The target was a peptidase S24/S26A/S26B/S26C domain-containing protein from Epsilonproteobacteria, possibly a single domain of it: MDFEKIIEKIKDIISNEIGDRKVLNKDVANALNLTPENLSILKKRNKIPFKEIAFFCAKRKISINWLLFDQTIDSIADETEKFSQIRYFKDINASAGGGAINFDENYEILYIDKKIIDKNLDAINVIGDSMEPTLKDGNIIFIDRNDKNIINGGIFVISTNAGVFVKRLNLKSNGEIEIISDNSIYPKERVKPEEINVIGKVVGKLEI

The starting binder was an antibody Fv: VH: QITLKESGPTLVKPTQTLTLTCTVSGFSVTSWNVHWIRQPPGKALEWLGVIRANGGTSYNAAFMSRLTITKDNSKNQVVLTMNNMDPVDTATYYCARSDVMDSYFDYWGQGTLVTVSS VL: DIQMTQSPSSLSASVGDRVTITCKASQDIFILLAWYQQKPGKAPKLLIYDAKIRDTGVPDRFSGSGYGTDFTFTISSLQPEDIATYFCQQYKSKTLTFGQGTKLEIK

Numbering runs sequentially along each chain, not by an antibody scheme. All structures and outcomes here were computed rather than measured, and real binding may differ.

The target site included a hydrophobic patch, formed by F89, F103 and I199, which met CDR-H3. Around it lay basic R87, R145 and K148, and a loop carrying acidic D104 and E105. CDR-H1 faced target residues S159 to N161 and E194 to N197, while CDR-L1 covered target Q85, R87, Y107 and I109. The starting design served as the first running best.

## Round 1: heavy-chain R52K

Heavy-chain R52K is worth a look, because it was predicted to impair binding severely. The CDR-H2 arginine had formed a salt bridge with target D104, and with lysine the antibody could not be placed reliably. Lysine keeps the charge, so arginine's reach or its broad, hydrogen-bonding guanidinium group may have mattered. Arginine stayed.

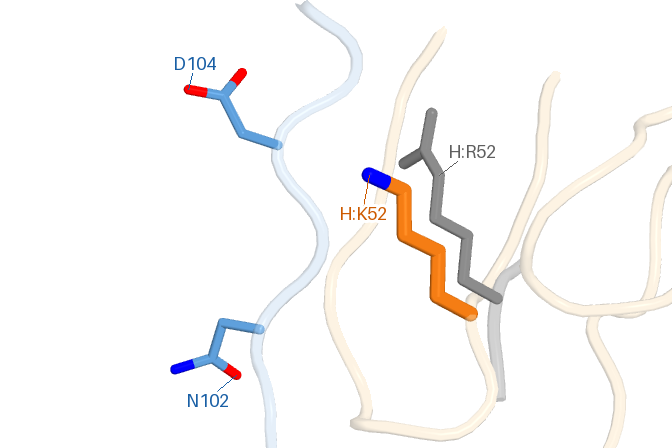
Heavy-chain R52K is shown with the old side chain in gray, the new one in orange, and target N102 and D104 in blue. The close-ups each come from a single predicted structure, whose polar contacts are dashed; the text follows the consensus of the predictions, so the two can differ.

## Round 2: light-chain L32I

Relative to the running best, light-chain L32I made the predicted interaction much weaker. The CDR-L1 leucine had rested against target R87 and Y107, whereas the variant had no dependable binding geometry. Isoleucine is the same size but branches closer to the backbone, which suggests that shape counted here. The substitution was dropped.

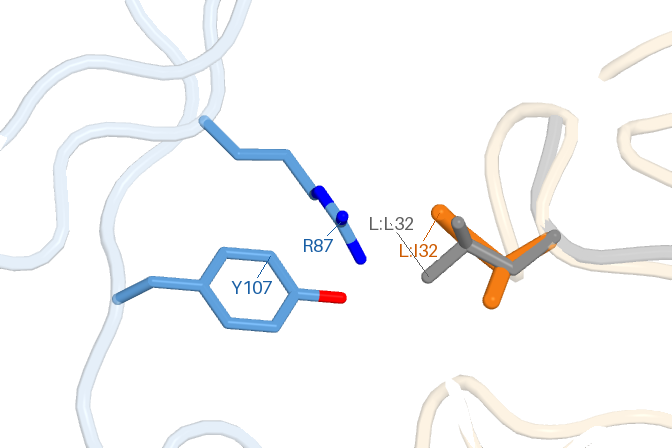
Light-chain L32I is shown with target R87 and Y107.

## Round 3: heavy-chain D99P

Modeling suggested that heavy-chain D99P loosened binding compared with the running best. This CDR-H3 aspartate had made a salt bridge to target K148 and a hydrogen bond to target N197. Proline can make neither and also restricts the backbone, so it may have disturbed the loop, though the complex was too uncertain to tell. Aspartate was retained.

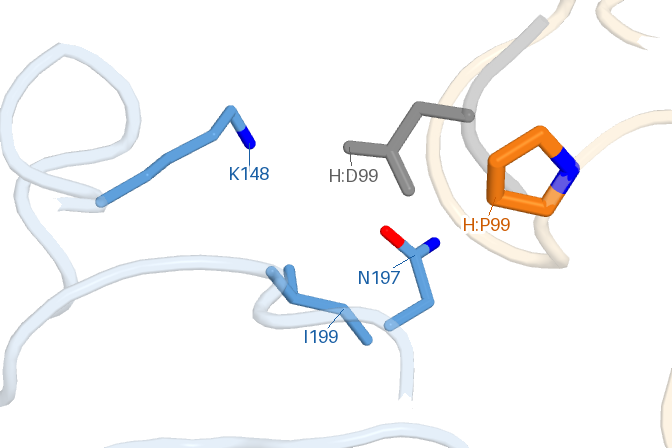
Heavy-chain D99P is shown with target K148, N197 and I199.

## Round 4: heavy-chain M101Y

Heavy-chain M101Y deserves attention because it greatly impaired predicted binding. The CDR-H3 methionine had lain against target F89, F103 and I199, also touching D122 and R145. No trustworthy arrangement emerged with tyrosine, whose rigid ring perhaps could not fit where a flexible chain had. Methionine stayed.

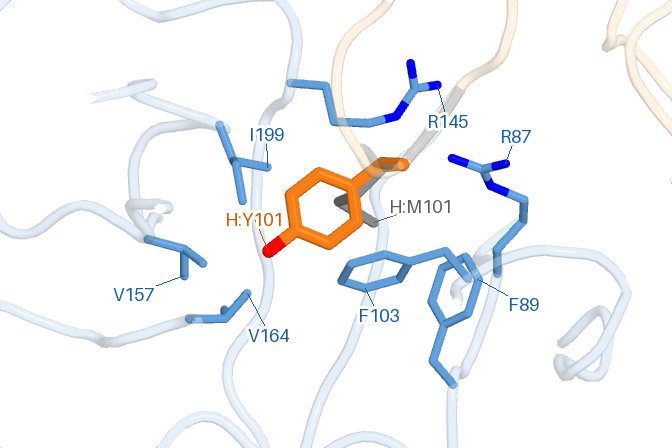
Heavy-chain M101Y is overlaid on the earlier design's pose, among target residues including F89, F103 and I199.

## Round 5: heavy-chain T30R

Against the running best, heavy-chain T30R made the computed interaction weaker. Both side chains at this CDR-H1 position touched target N161, but neighboring heavy-chain S31 lost its hydrogen bond to the backbone of target S159. The larger residue may have nudged the loop without gaining anything in return, and it was not kept.

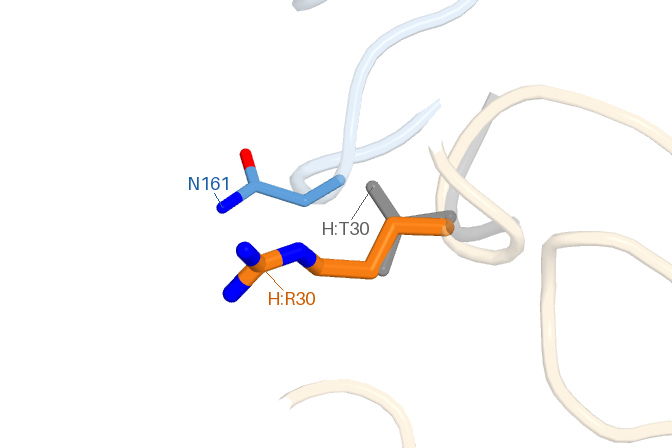
Heavy-chain T30R is shown beside target N161.

## Round 6: heavy-chain R52H

The model indicated that heavy-chain R52H loosened binding versus the running best. The variant's placement was uncertain, but histidine is short and mostly neutral, making it an unlikely replacement in the salt bridge to target D104. Together with the lysine result, this pointed to a preference for arginine itself, which remained.

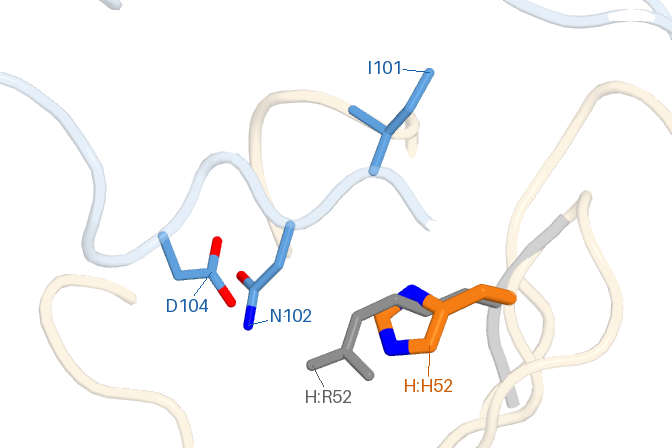
Heavy-chain R52H is shown with target I101, N102 and D104.

## Round 7: heavy-chain S31Q

Heavy-chain S31Q is instructive because it sharply impaired predicted binding. The CDR-H1 serine had hydrogen-bonded to the backbones of target S159 and E195, while its own backbone bonded to target N197. Glutamine gave no reliable complex, possibly because it was too long for such a close approach. It was discarded.

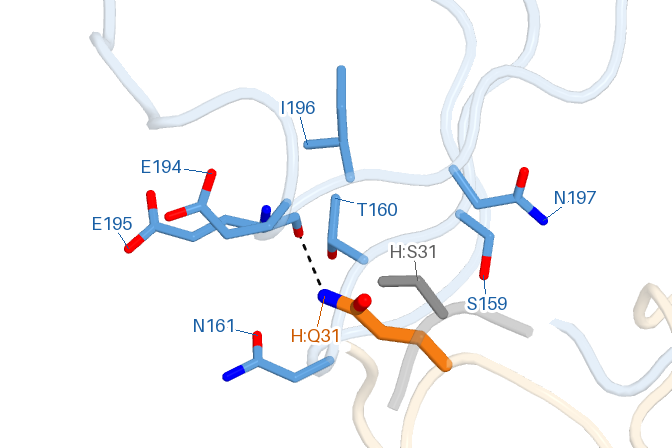
Heavy-chain S31Q is shown with target S159 to N161 and E194 to N197.

## Round 8: light-chain F30I

Relative to the running best, light-chain F30I made the predicted interaction stronger. The CDR-L1 phenylalanine had contacted target Q85, R87 and I109, and isoleucine kept Q85 and I109 while releasing R87.

Elsewhere, the heavy-chain M101 backbone gained a hydrogen bond to target R87, although that methionine lost contact with target R145. Light-chain K92 exchanged packing against target Y107 for a backbone hydrogen bond, and heavy-chain R52 replaced heavy-chain N54 in bonding to target N102. The smaller hydrophobic residue may have let the interface settle differently. F30I was carried forward.

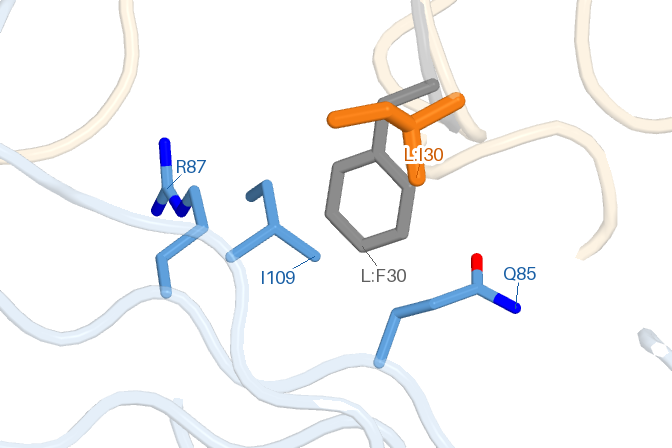
Light-chain F30I is shown with target Q85, R87 and I109.

## Round 9: heavy-chain S31V

The modeled complex suggested that heavy-chain S31V tightened binding over the running best. Valine gave up serine's hydroxyl hydrogen bonds but nestled against target S159, T160, E195, I196 and N197, with its backbone now bonding to S159. Heavy-chain M101 regained contact with target R145 and lost its bond to R87, and heavy-chain D99 lost its bond to target N197.

Even polar residues offer carbon surfaces to pack against, and compact valine apparently used them in a space that had not suited glutamine. S31V joined the running best.

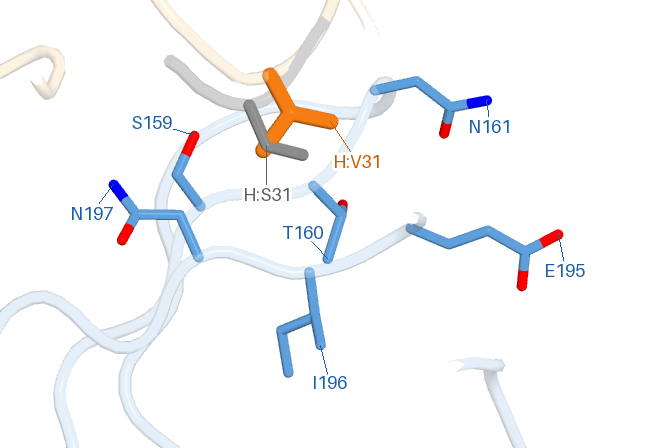
Heavy-chain S31V is shown with target S159 to N161 and E195 to N197.

## Round 10: heavy-chain M101R

Heavy-chain M101R merits a look because it was expected to impair binding greatly. Arginine gained a salt bridge to target D122 and a hydrogen bond to the backbone of target I199. However, it lost methionine's contact with target F89 and brought positive charge close to target R87 and R145. Repulsion and the cost of burying a charge probably outweighed the new bonds, and the substitution was rejected.

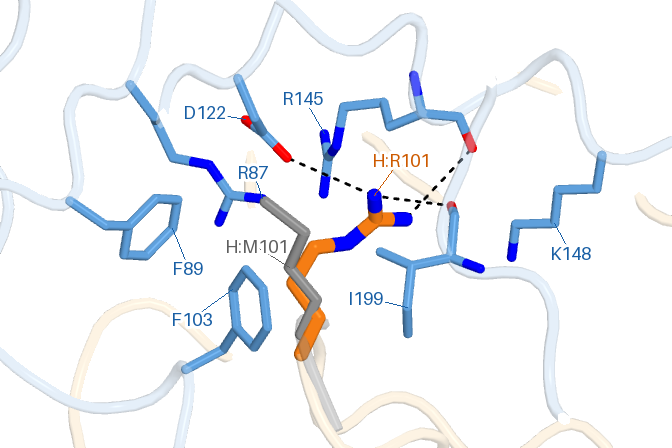
Heavy-chain M101R is shown among target residues including R87, F89, D122, R145 and I199.

## Round 11: heavy-chain D102S

Compared with the running best, heavy-chain D102S made the computed interaction stronger. The CDR-H3 aspartate had formed salt bridges with target R87 and R145, but it also sat near the negative charge of target D122. Serine simply hydrogen-bonded to R87, as the heavy-chain M101 backbone now did again.

Target E105 gained a salt bridge from heavy-chain R52 and a hydrogen bond from heavy-chain S58. Meanwhile, heavy-chain D99 lost its bridge to target K148, and heavy-chain V100 stopped packing against target F103 and I199. Relief of repulsion and better engagement of the acidic loop may have more than repaid these losses. D102S was carried forward.

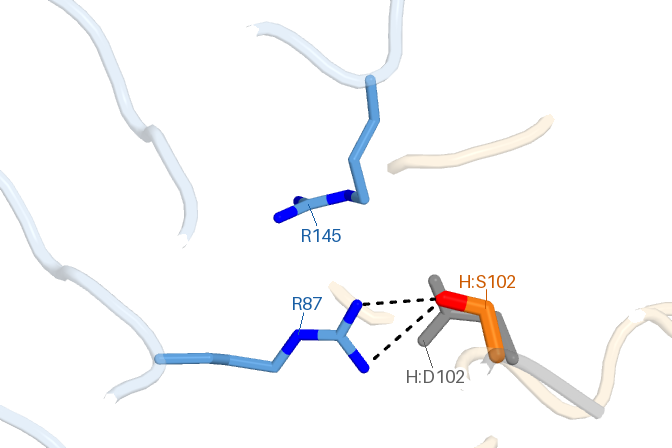
Heavy-chain D102S is shown with target R87 and R145.

## Round 12: heavy-chain V31K

The modeled complex suggested that heavy-chain V31K left binding far looser than in the running best. Lysine touched target T160, E195 and I196 and bonded to the E195 backbone, but it lacked valine's contacts with S159 and N197. Among other shifts, adjacent heavy-chain T30 came away from target N161. As with glutamine, a long side chain seemed to fit poorly, so valine stayed.

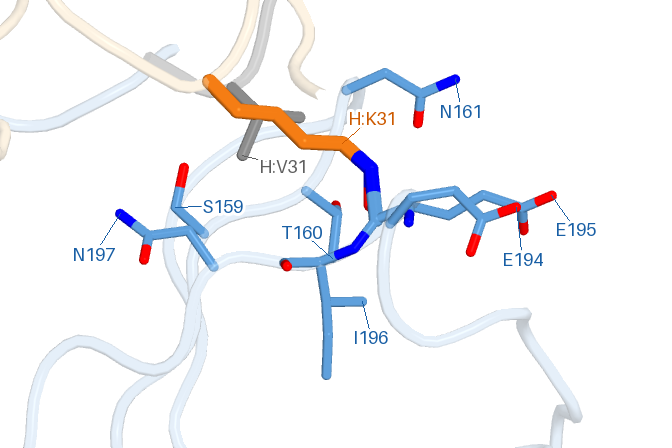
Heavy-chain V31K is shown with target S159 to N161 and E194 to N197.

## Round 13: light-chain Y49L

Light-chain Y49L is worth noting because it left predicted binding about the same. By now this framework tyrosine only grazed target R145 and N146, and leucine merely brushed N146. Contacts gained elsewhere with target K148 and N146 may have offset those lost with E105. The position appeared peripheral, and tyrosine was retained.

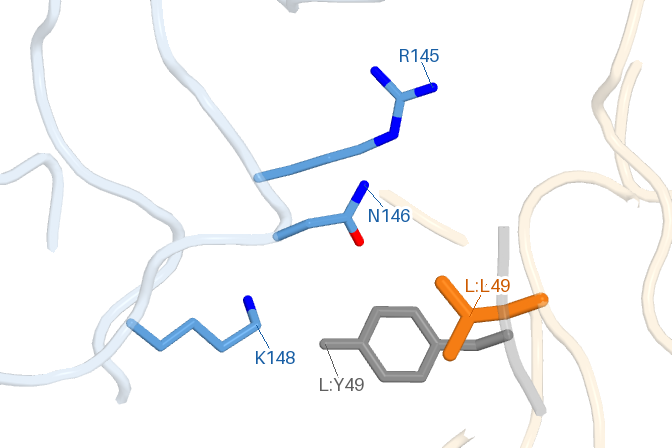
Light-chain Y49L is shown with target R145, N146 and K148.

## Round 14: heavy-chain M101N

Relative to the running best, heavy-chain M101N made the predicted interaction far weaker. Asparagine kept the backbone bond to target R87, still touched F103 and I199, and added a hydrogen bond to D122. It did not reach target F89 or I124, as methionine had, and heavy-chain V31 lost its bond to target S159 and its contact with I196. Once again, a polar gain seemed a poor trade for hydrophobic packing. Methionine remained.

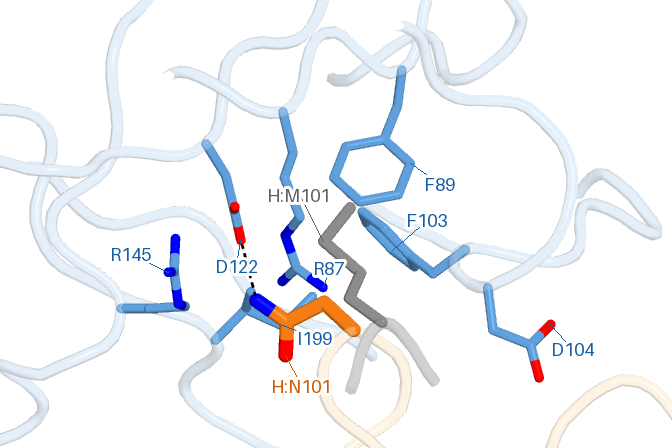
Heavy-chain M101N is shown among target residues including R87, F89, F103, D122 and I199.

## Round 15: heavy-chain S103N

Modeling suggested that heavy-chain S103N did not appreciably change binding versus the running best. The CDR-H3 serine had scarcely reached target D104, whereas asparagine lay against it and formed a hydrogen bond. That bond may only have replaced similar bonds to water. Serine was kept.

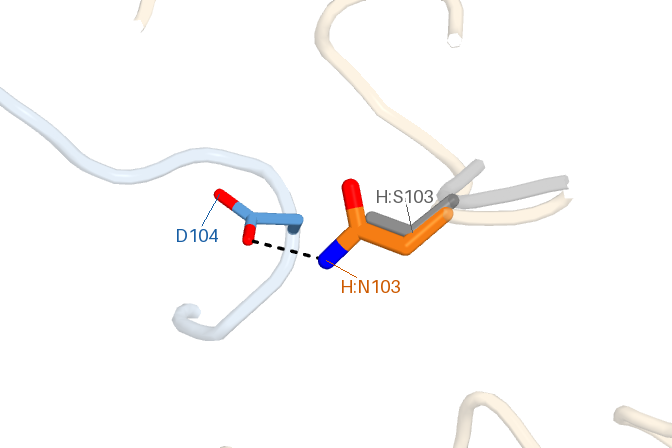
Heavy-chain S103N is shown beside target D104.

## Round 16: light-chain L32S

Light-chain L32S deserves a look because it severely impaired computed binding. Leucine's packing against target R87 gave way to a serine hydrogen bond with target Y107, and the antibody shifted on the target. New contacts formed with target R145 and R87, but heavy-chain R52 lost its salt bridges to target D104 and E105, and heavy-chain S58 lost its bond to E105. Taken with the isoleucine result, this suggested that leucine helped seat the whole antibody. It stayed.

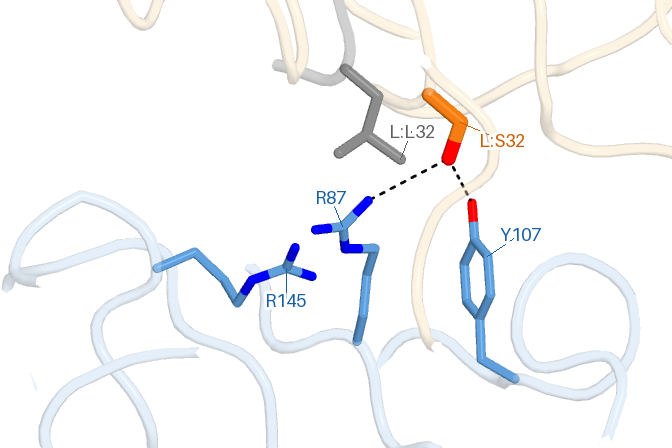
Light-chain L32S is shown with target R87, Y107 and R145.

## Round 17: heavy-chain D99Y

Against the running best, heavy-chain D99Y made the predicted interaction much weaker. The aspartate was by then only in marginal contact with target K148 and N197, and the variant could not be positioned reliably, so the contacts did not explain the loss. Tyrosine, like proline, may have disrupted how CDR-H3 sat. It was not adopted.

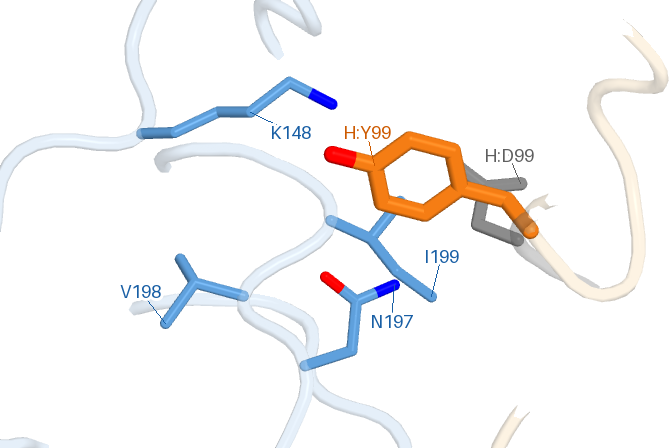
Heavy-chain D99Y is overlaid on the earlier design's pose, with target K148, N197, V198 and I199.

The best design overall combined light-chain F30I with heavy-chain S31V/D102S. Its interface was modeled with confidence, and its predicted binding was far better than that of the start.

Its sequence was: VH: QITLKESGPTLVKPTQTLTLTCTVSGFSVTVWNVHWIRQPPGKALEWLGVIRANGGTSYNAAFMSRLTITKDNSKNQVVLTMNNMDPVDTATYYCARSDVMSSYFDYWGQGTLVTVSS VL: DIQMTQSPSSLSASVGDRVTITCKASQDIIILLAWYQQKPGKAPKLLIYDAKIRDTGVPDRFSGSGYGTDFTFTISSLQPEDIATYFCQQYKSKTLTFGQGTKLEIK

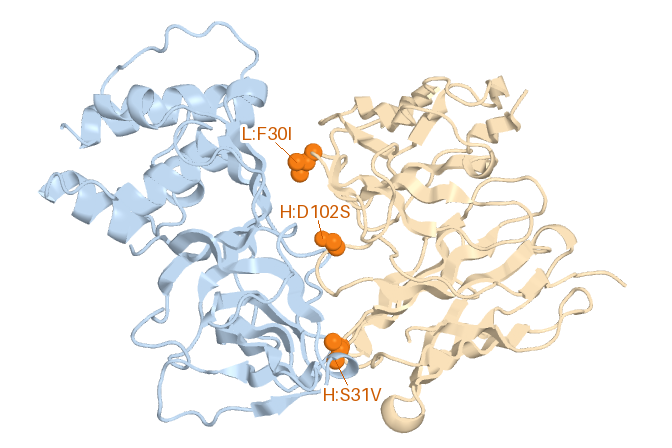
The final complex is shown with the target in pale blue, the binder in pale orange, and side chains that differ from the start as orange spheres.

For this target, the predictions favored a flexible, hydrophobic methionine at heavy-chain 101 against target F89, F103, I124 and I199, an arginine at heavy-chain 52 facing target D104 and E105, and a leucine at light-chain 32 against target R87. Around these, they preferred compact side chains: valine at heavy-chain 31 by target S159 and N197, isoleucine at light-chain 30 on target Q85 and I109, and neutral serine at heavy-chain 102 bonding to target R87. Aspartate remained the best residue tried at heavy-chain 99, while light-chain Y49L and heavy-chain S103N made little difference.

The predictions disfavored long side chains at heavy-chain 30 and 31, proline or tyrosine at heavy-chain 99, and tyrosine, arginine or asparagine at heavy-chain 101. They also argued against even conservative replacements of heavy-chain R52 and light-chain L32, and against giving up well-fitted hydrophobic packing for a new hydrogen bond or salt bridge.